# Minibinder design review: ASCH domain-containing protein

Target, ASCH domain-containing protein: MRGLIVREPYASMIVRGEKVWEIRKQNTKIRGKILIISNGYVIGEVEIVDVLGPFTPEELAKFEELHRVSEEDLKEYSQGKKLYAWVLKNPREYGEKKKVEVPKGAQVWVKL

Starting minibinder: DREDRLEFFRVLLRTLVVGDGPRQRLLFEAHARRFPEWFTPEMRRTFRRAGPERAVRDWLRSQ

Co-folded model of the target and the binder:
Amino acid sequence: MRGLIVREPYASMIVRGEKVWEIRKQNTKIRGKILIISNGYVIGEVEIVDVLGPFTPEELAKFEELHRVSEEDLKEYSQGKKLYAWVLKNPREYGEKKKVEVPKGAQVWVKL
Amino acid sequence: DREDRLEFFRVLLRTLVVGDGPRQRLLFEAHARRFPEWFTPEMRRTFRRAGPERAVRDWLRSQ
């Protein structure tokens, strides 16, 4: 089972279903259920069902209701590169957060 | 402009088909508020009658 490291407030938005696109610099072939890891805790799960893109930050601005990231923050994150939207389905927020050990240096994925 | 609008609705549709009904409606309405000129009266009627997915599909087919 893979966990995805996501910063707050976006991690909470994902597991609550408020954010249906996760924006990343990388495409991914990973599909299906993943865990959402925030600040060393598994806080819920979601499914990756598609990846769209690549997009510029300006193109993504039209879809802010889906990804919940301002155009300004997208531009800062992208550093001039195009971005991908990982499309999420079936979010589930856990009632009890579970602490996990995140390997030193892990930035995106944690194998659990 | 026309290609931008087409791409917008194609991308929106790919996300709508994976959501649940209430969330689909919220997303449709939010985008219709932000880009009102892109959401025609016919599309809005279809939305009310048959939901957001049908509204977008029908518009795309008519292009």

All structures and binding effects described here are computed, and none has been measured.

## The binding face of helices 1 and 2

The mutant T15D+R23K gives a large predicted loss against the starting design. Originally, T15 in binder helix 1 hydrogen-bonds to target W21 and rests against target L66, while R23 in helix 2 bonds to the backbone of target G17. The mutant has no reliable bound model. A carboxylate beside those hydrophobic side chains may be costly, but neither replacement is tested alone.

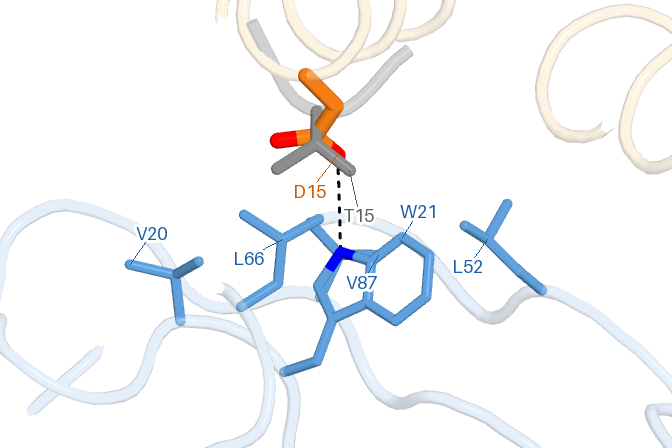
T15D near target V20, W21, L52, L66 and V87, with the old side chain gray, the new one orange and target residues blue. Dashes in these pictures mark polar contacts in a single prediction; the text counts only contacts that most of the models share.

H31V+R34Y is computed to be unfavorable. In helix 2, binder H31 lies against target E65 and L66, and binder R34 hydrogen-bonds to the backbone of target A61. The new contacts are uncertain, though valine may be too short and tyrosine too rigid to reproduce the old ones.

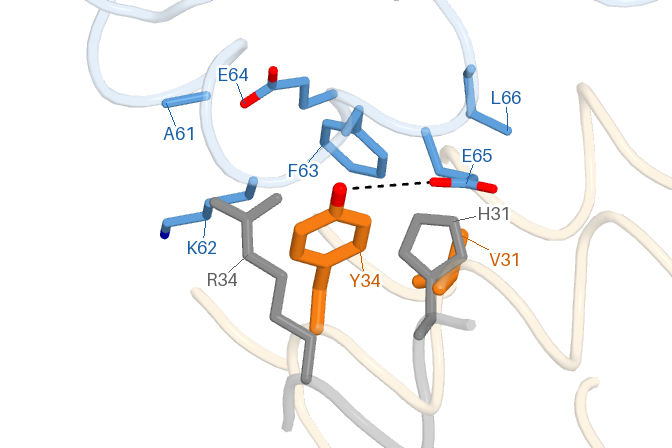
H31V+R34Y beside the target stretch from A61 to L66.

With T15V+H31A, the predicted loss is large, and the binder cannot be placed with confidence. Valine keeps threonine's shape but lacks a hydroxyl to offer target W21, and alanine removes the ring that meets target E65 and L66. Either change, or both, could be responsible.

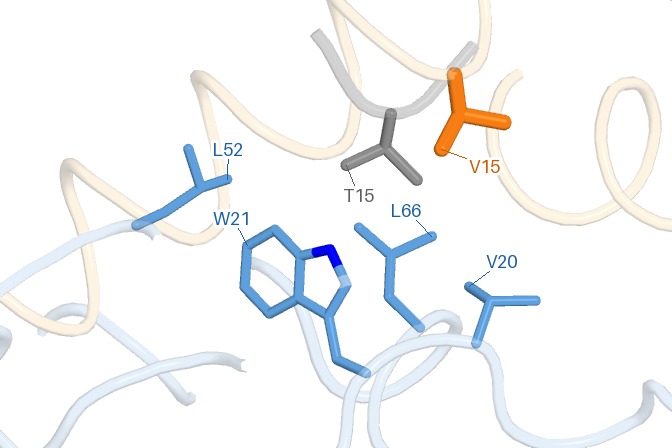
T15V, overlaid on the starting pose, near target V20, W21, L52 and L66.

L27A+R34L is computed to be strongly unfavorable. Binder L27, in helix 2, normally touches target L66. No dependable pose emerges, but alanine presumably gives up much of that hydrophobic contact, while a leucine side chain at position 34 cannot donate a hydrogen bond to target A61.

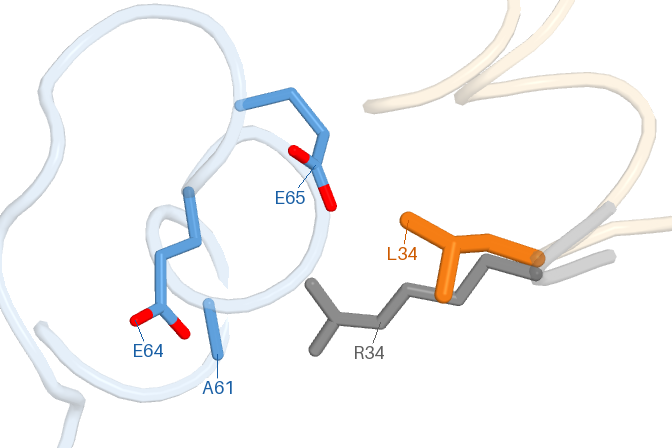
R34L, overlaid on the starting pose, with target A61, E64 and E65.

F8Y+F35Y brings a predicted loss. Binder F8, in helix 1, meets target F63, and binder F35, in the loop after helix 2, lies against target K62. Each replacement adds only a hydroxyl, which may be hard to accommodate without a polar partner, although the mutant's placement is too uncertain to tell.

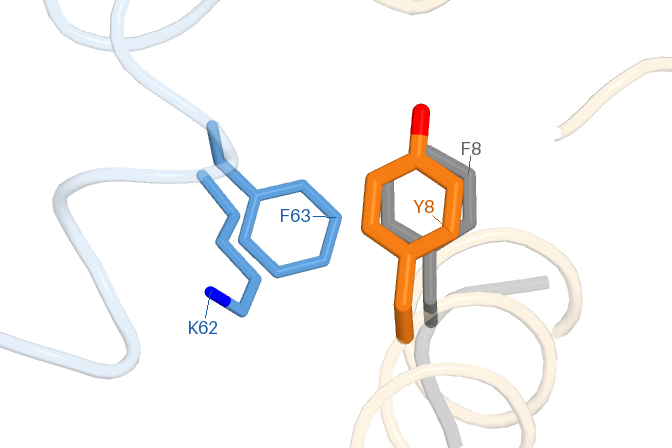
F8Y next to target K62 and F63.

T15K alone produces a large predicted loss. Threonine's contacts with target W21 and L66 give way to an unresolved binding mode. A long, charged side chain probably fits poorly here, and a preference for a small, neutral hydrogen-bonding residue would also agree with the aspartate and valine mutants.

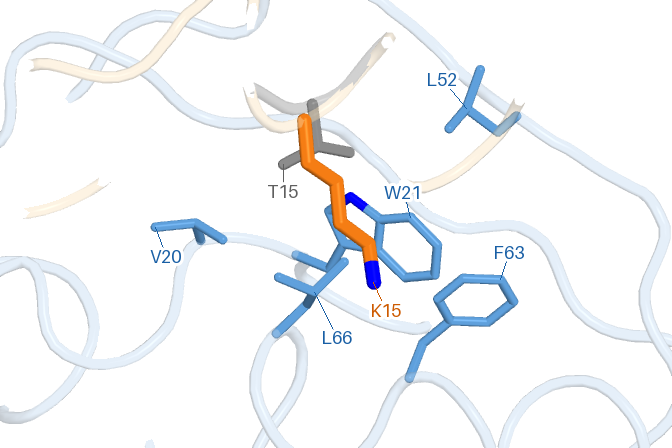
T15K, overlaid on the starting pose, among target V20, W21, L52, F63 and L66.

For F8L+F35L, the computed effect is strongly unfavorable, with no trustworthy model of the complex. Leucine preserves hydrophobicity but loses the flat rings that meet target F63 and K62. Together with the tyrosine pair, this suggests that at least one of the two positions prefers phenylalanine's broad, nonpolar surface.

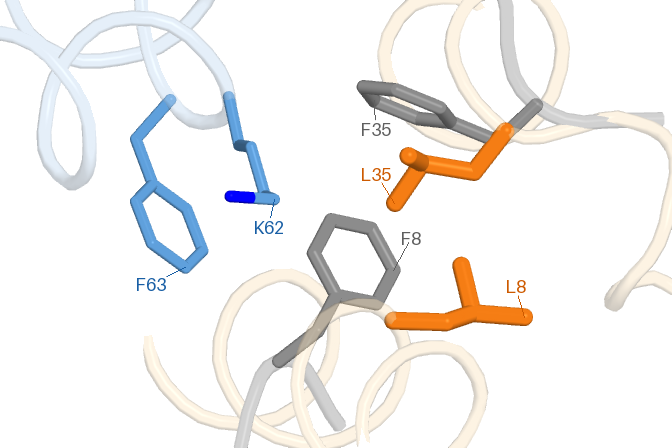
F8L+F35L, overlaid on the starting pose, with target K62 and F63.

R14E is a predicted loss. From helix 1, binder R14 reaches a target strand, forming a salt bridge with D50 and lying against L52. Glutamate's position is unresolved, but the charge reversal would be expected to turn attraction to target D50 into repulsion.

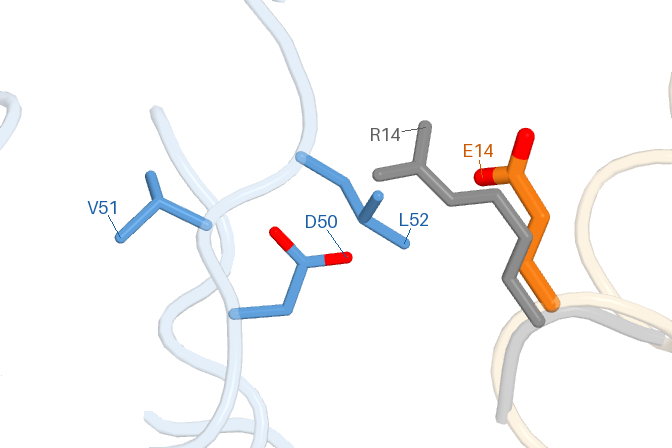
R14E opposite target D50, V51 and L52.

L27I yields a large predicted gain and replaces the starting design as the current lead. Leucine and isoleucine both contact target L66, so the contacts do not explain the difference. Branching closer to the backbone may let the same hydrophobic volume fit the target helix more snugly.

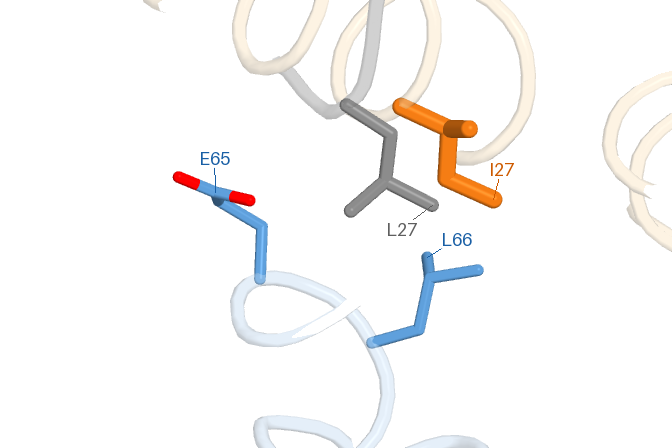
L27I beside target E65 and L66.

## Around the target's charged side chains

R14L, made on the current lead, is computed to be strongly unfavorable and leaves the pose in doubt. Leucine could in principle still touch target L52, but it cannot keep the salt bridge with target D50. Read alongside R14E, this points to the positive charge as an important part of arginine's contribution.

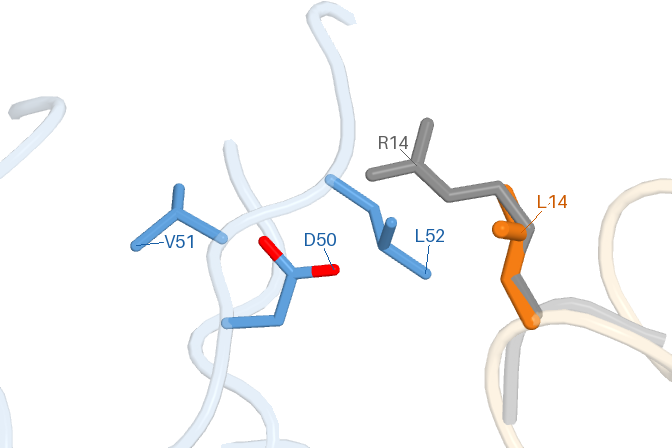
R14L opposite target D50, V51 and L52.

D4E+R23Q is computed to be favorable, and both replacements join L27I in the current lead. Binder D4, in helix 1, has no lasting target contact, whereas E4, longer by a methylene, lies against target K62 and forms a salt bridge with it. Binder Q23 loses arginine's hydrogen bond to target G17 and only grazes target G17 and V20. The new salt bridge is a plausible source of the gain, but this mutant does not separate the two effects.

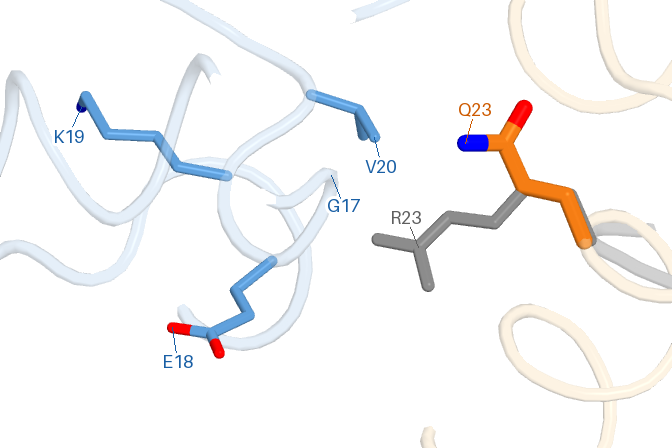
R23Q near target G17, E18, K19 and V20.

A30E leads to a predicted loss. In helix 2, binder A30 sits against target E65. Glutamate keeps that contact and adds a salt bridge with target R68, but it also brings its negative charge close to that of E65. The repulsion appears to outweigh the new pairing, so a salt bridge has to be judged together with its neighbors.

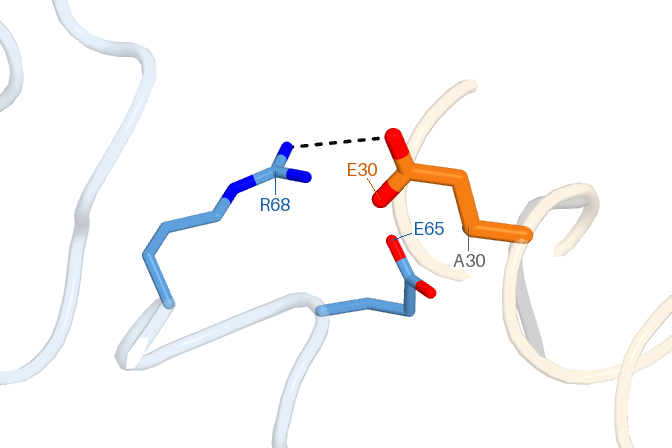
A30E with target E65 and R68.

E4L causes a large predicted loss. Both the salt bridge and the packing with target K62 disappear, and leucine finds no stable contact in their place. Since the shorter aspartate also fails to engage that lysine, binder position 4 seems to need both negative charge and reach.

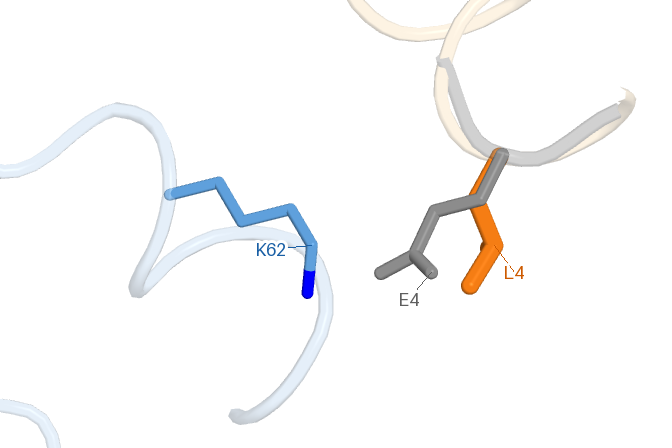
E4L beside target K62.

## The binder loops and helix 2

The computed effect of D20S+F35Y is unfavorable. Binder position 20, in the loop between helices 1 and 2, makes no persistent target contact before or after, and Y35 lies against target K62 as phenylalanine does. Elsewhere, binder H31 gains contact with target E65, while binder R34 loses its hydrogen bond to the backbone of target A61. That lost bond may explain the result, but it cannot be assigned to either replacement.

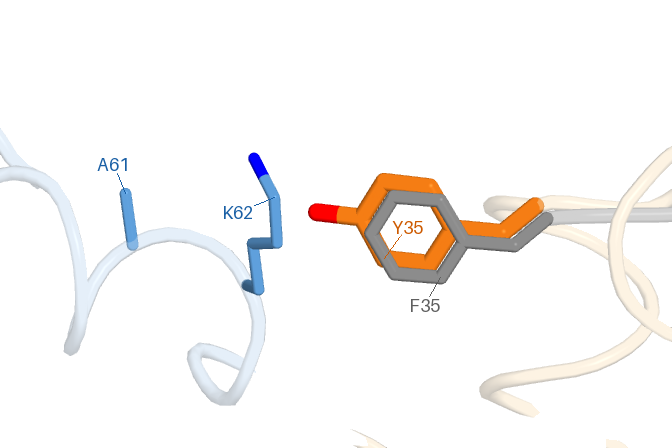
F35Y near target A61 and K62.

R14Y+A30H carries a large predicted loss, and its bound arrangement is uncertain. Tyrosine removes the charge that pairs with target D50, as the other replacements of binder R14 do. Histidine may also crowd target E65 where alanine fits, though its share of the loss is unknown.

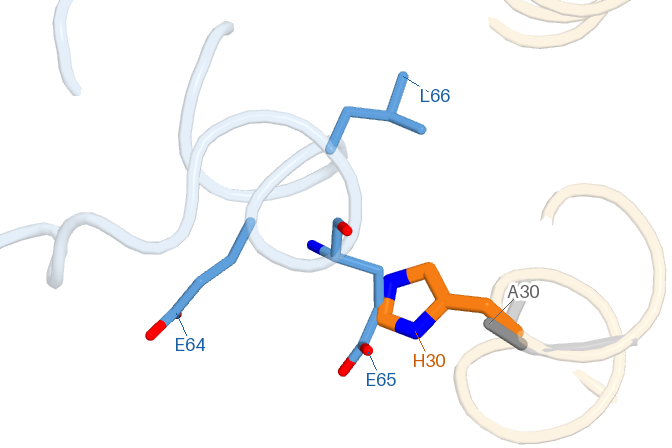
A30H, overlaid on the current lead's pose, with target E64, E65 and L66.

G19Q is computed to be strongly favorable and is carried into the current lead. Binder G19, in the loop after helix 1, has no sustained contact with the target, whereas glutamine hydrogen-bonds to the backbone of L88 in a target strand. Binder Q23 also gains a hydrogen bond to the backbone of target G17 and settles against target V20. The replacement may therefore both anchor a flexible loop and help position the start of helix 2.

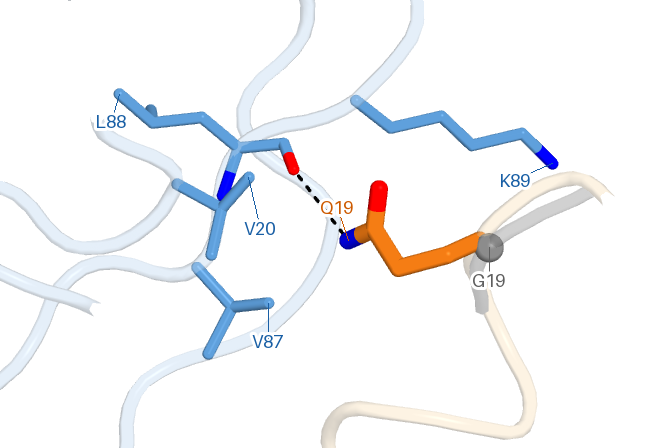
G19Q among target V20, V87, L88 and K89.

H31W+R34Y results in a large predicted loss. The current lead uses these positions to contact target E65, L66 and the A61 backbone, while the mutant has no credible pose. Tryptophan may be too bulky, and tyrosine may miss the backbone bond. Neither position is ever changed alone, so their separate roles remain open.

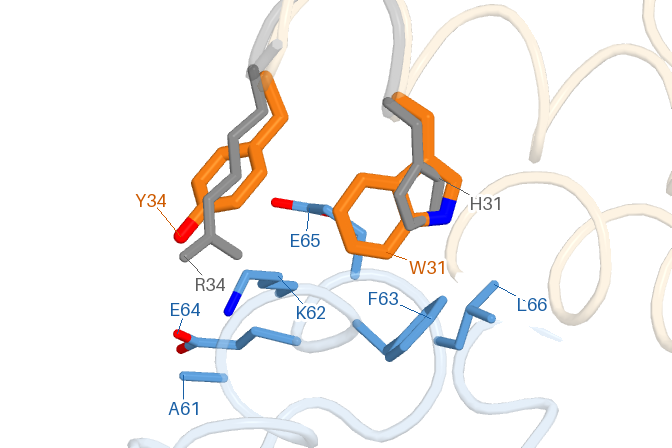
H31W+R34Y beside the target stretch from A61 to L66.

## The interface as a whole

The best design carries D4E+G19Q+R23Q+L27I. It shows a large predicted gain over the start, and its interface is modelled with confidence.

Its sequence is: DREERLEFFRVLLRTLVVQDGPQQRLIFEAHARRFPEWFTPEMRRTFRRAGPERAVRDWLRSQ

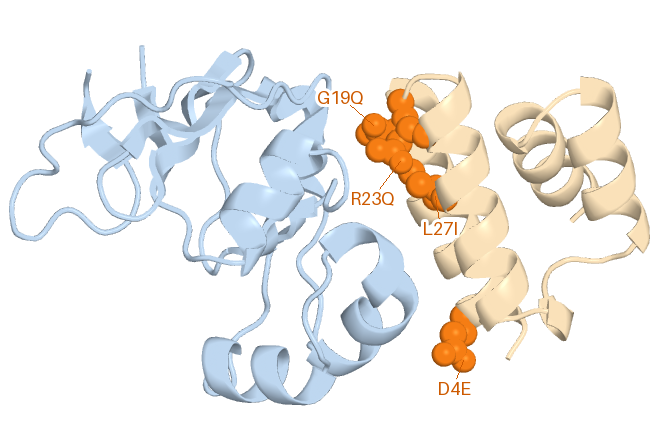
The whole final complex, with the target pale blue, the binder pale orange and the side chains that differ from the start as orange spheres.

The predictions favor a closely fitted hydrophobic center over target W21, F55, F63 and L66. The binder supplies phenylalanine at position 8, isoleucine at 27 and a small hydrogen-bonding threonine at 15. Binder V11 also covers this patch, V18 meets target V49 and W38 meets target K62, but these three binder positions are untested. Binder H31, R34 and F35 line the target helix and are reasonable to keep, although the evidence for them, as for F8, comes only from paired replacements.

Around that center, the predictions favor polar side chains with enough reach: arginine at 14 for target D50, glutamate at 4 for target K62 and glutamine at 19 for the backbone of target L88. With Q19 present, glutamine at 23 engages the backbone of target G17. They argue against charge at binder position 15, removing the charges at 4 or 14, and placing an acid at 30 beside target E65. Even conservative replacements deserve individual checks, since leucine and isoleucine at 27 differ greatly in predicted binding while touching the same target residue.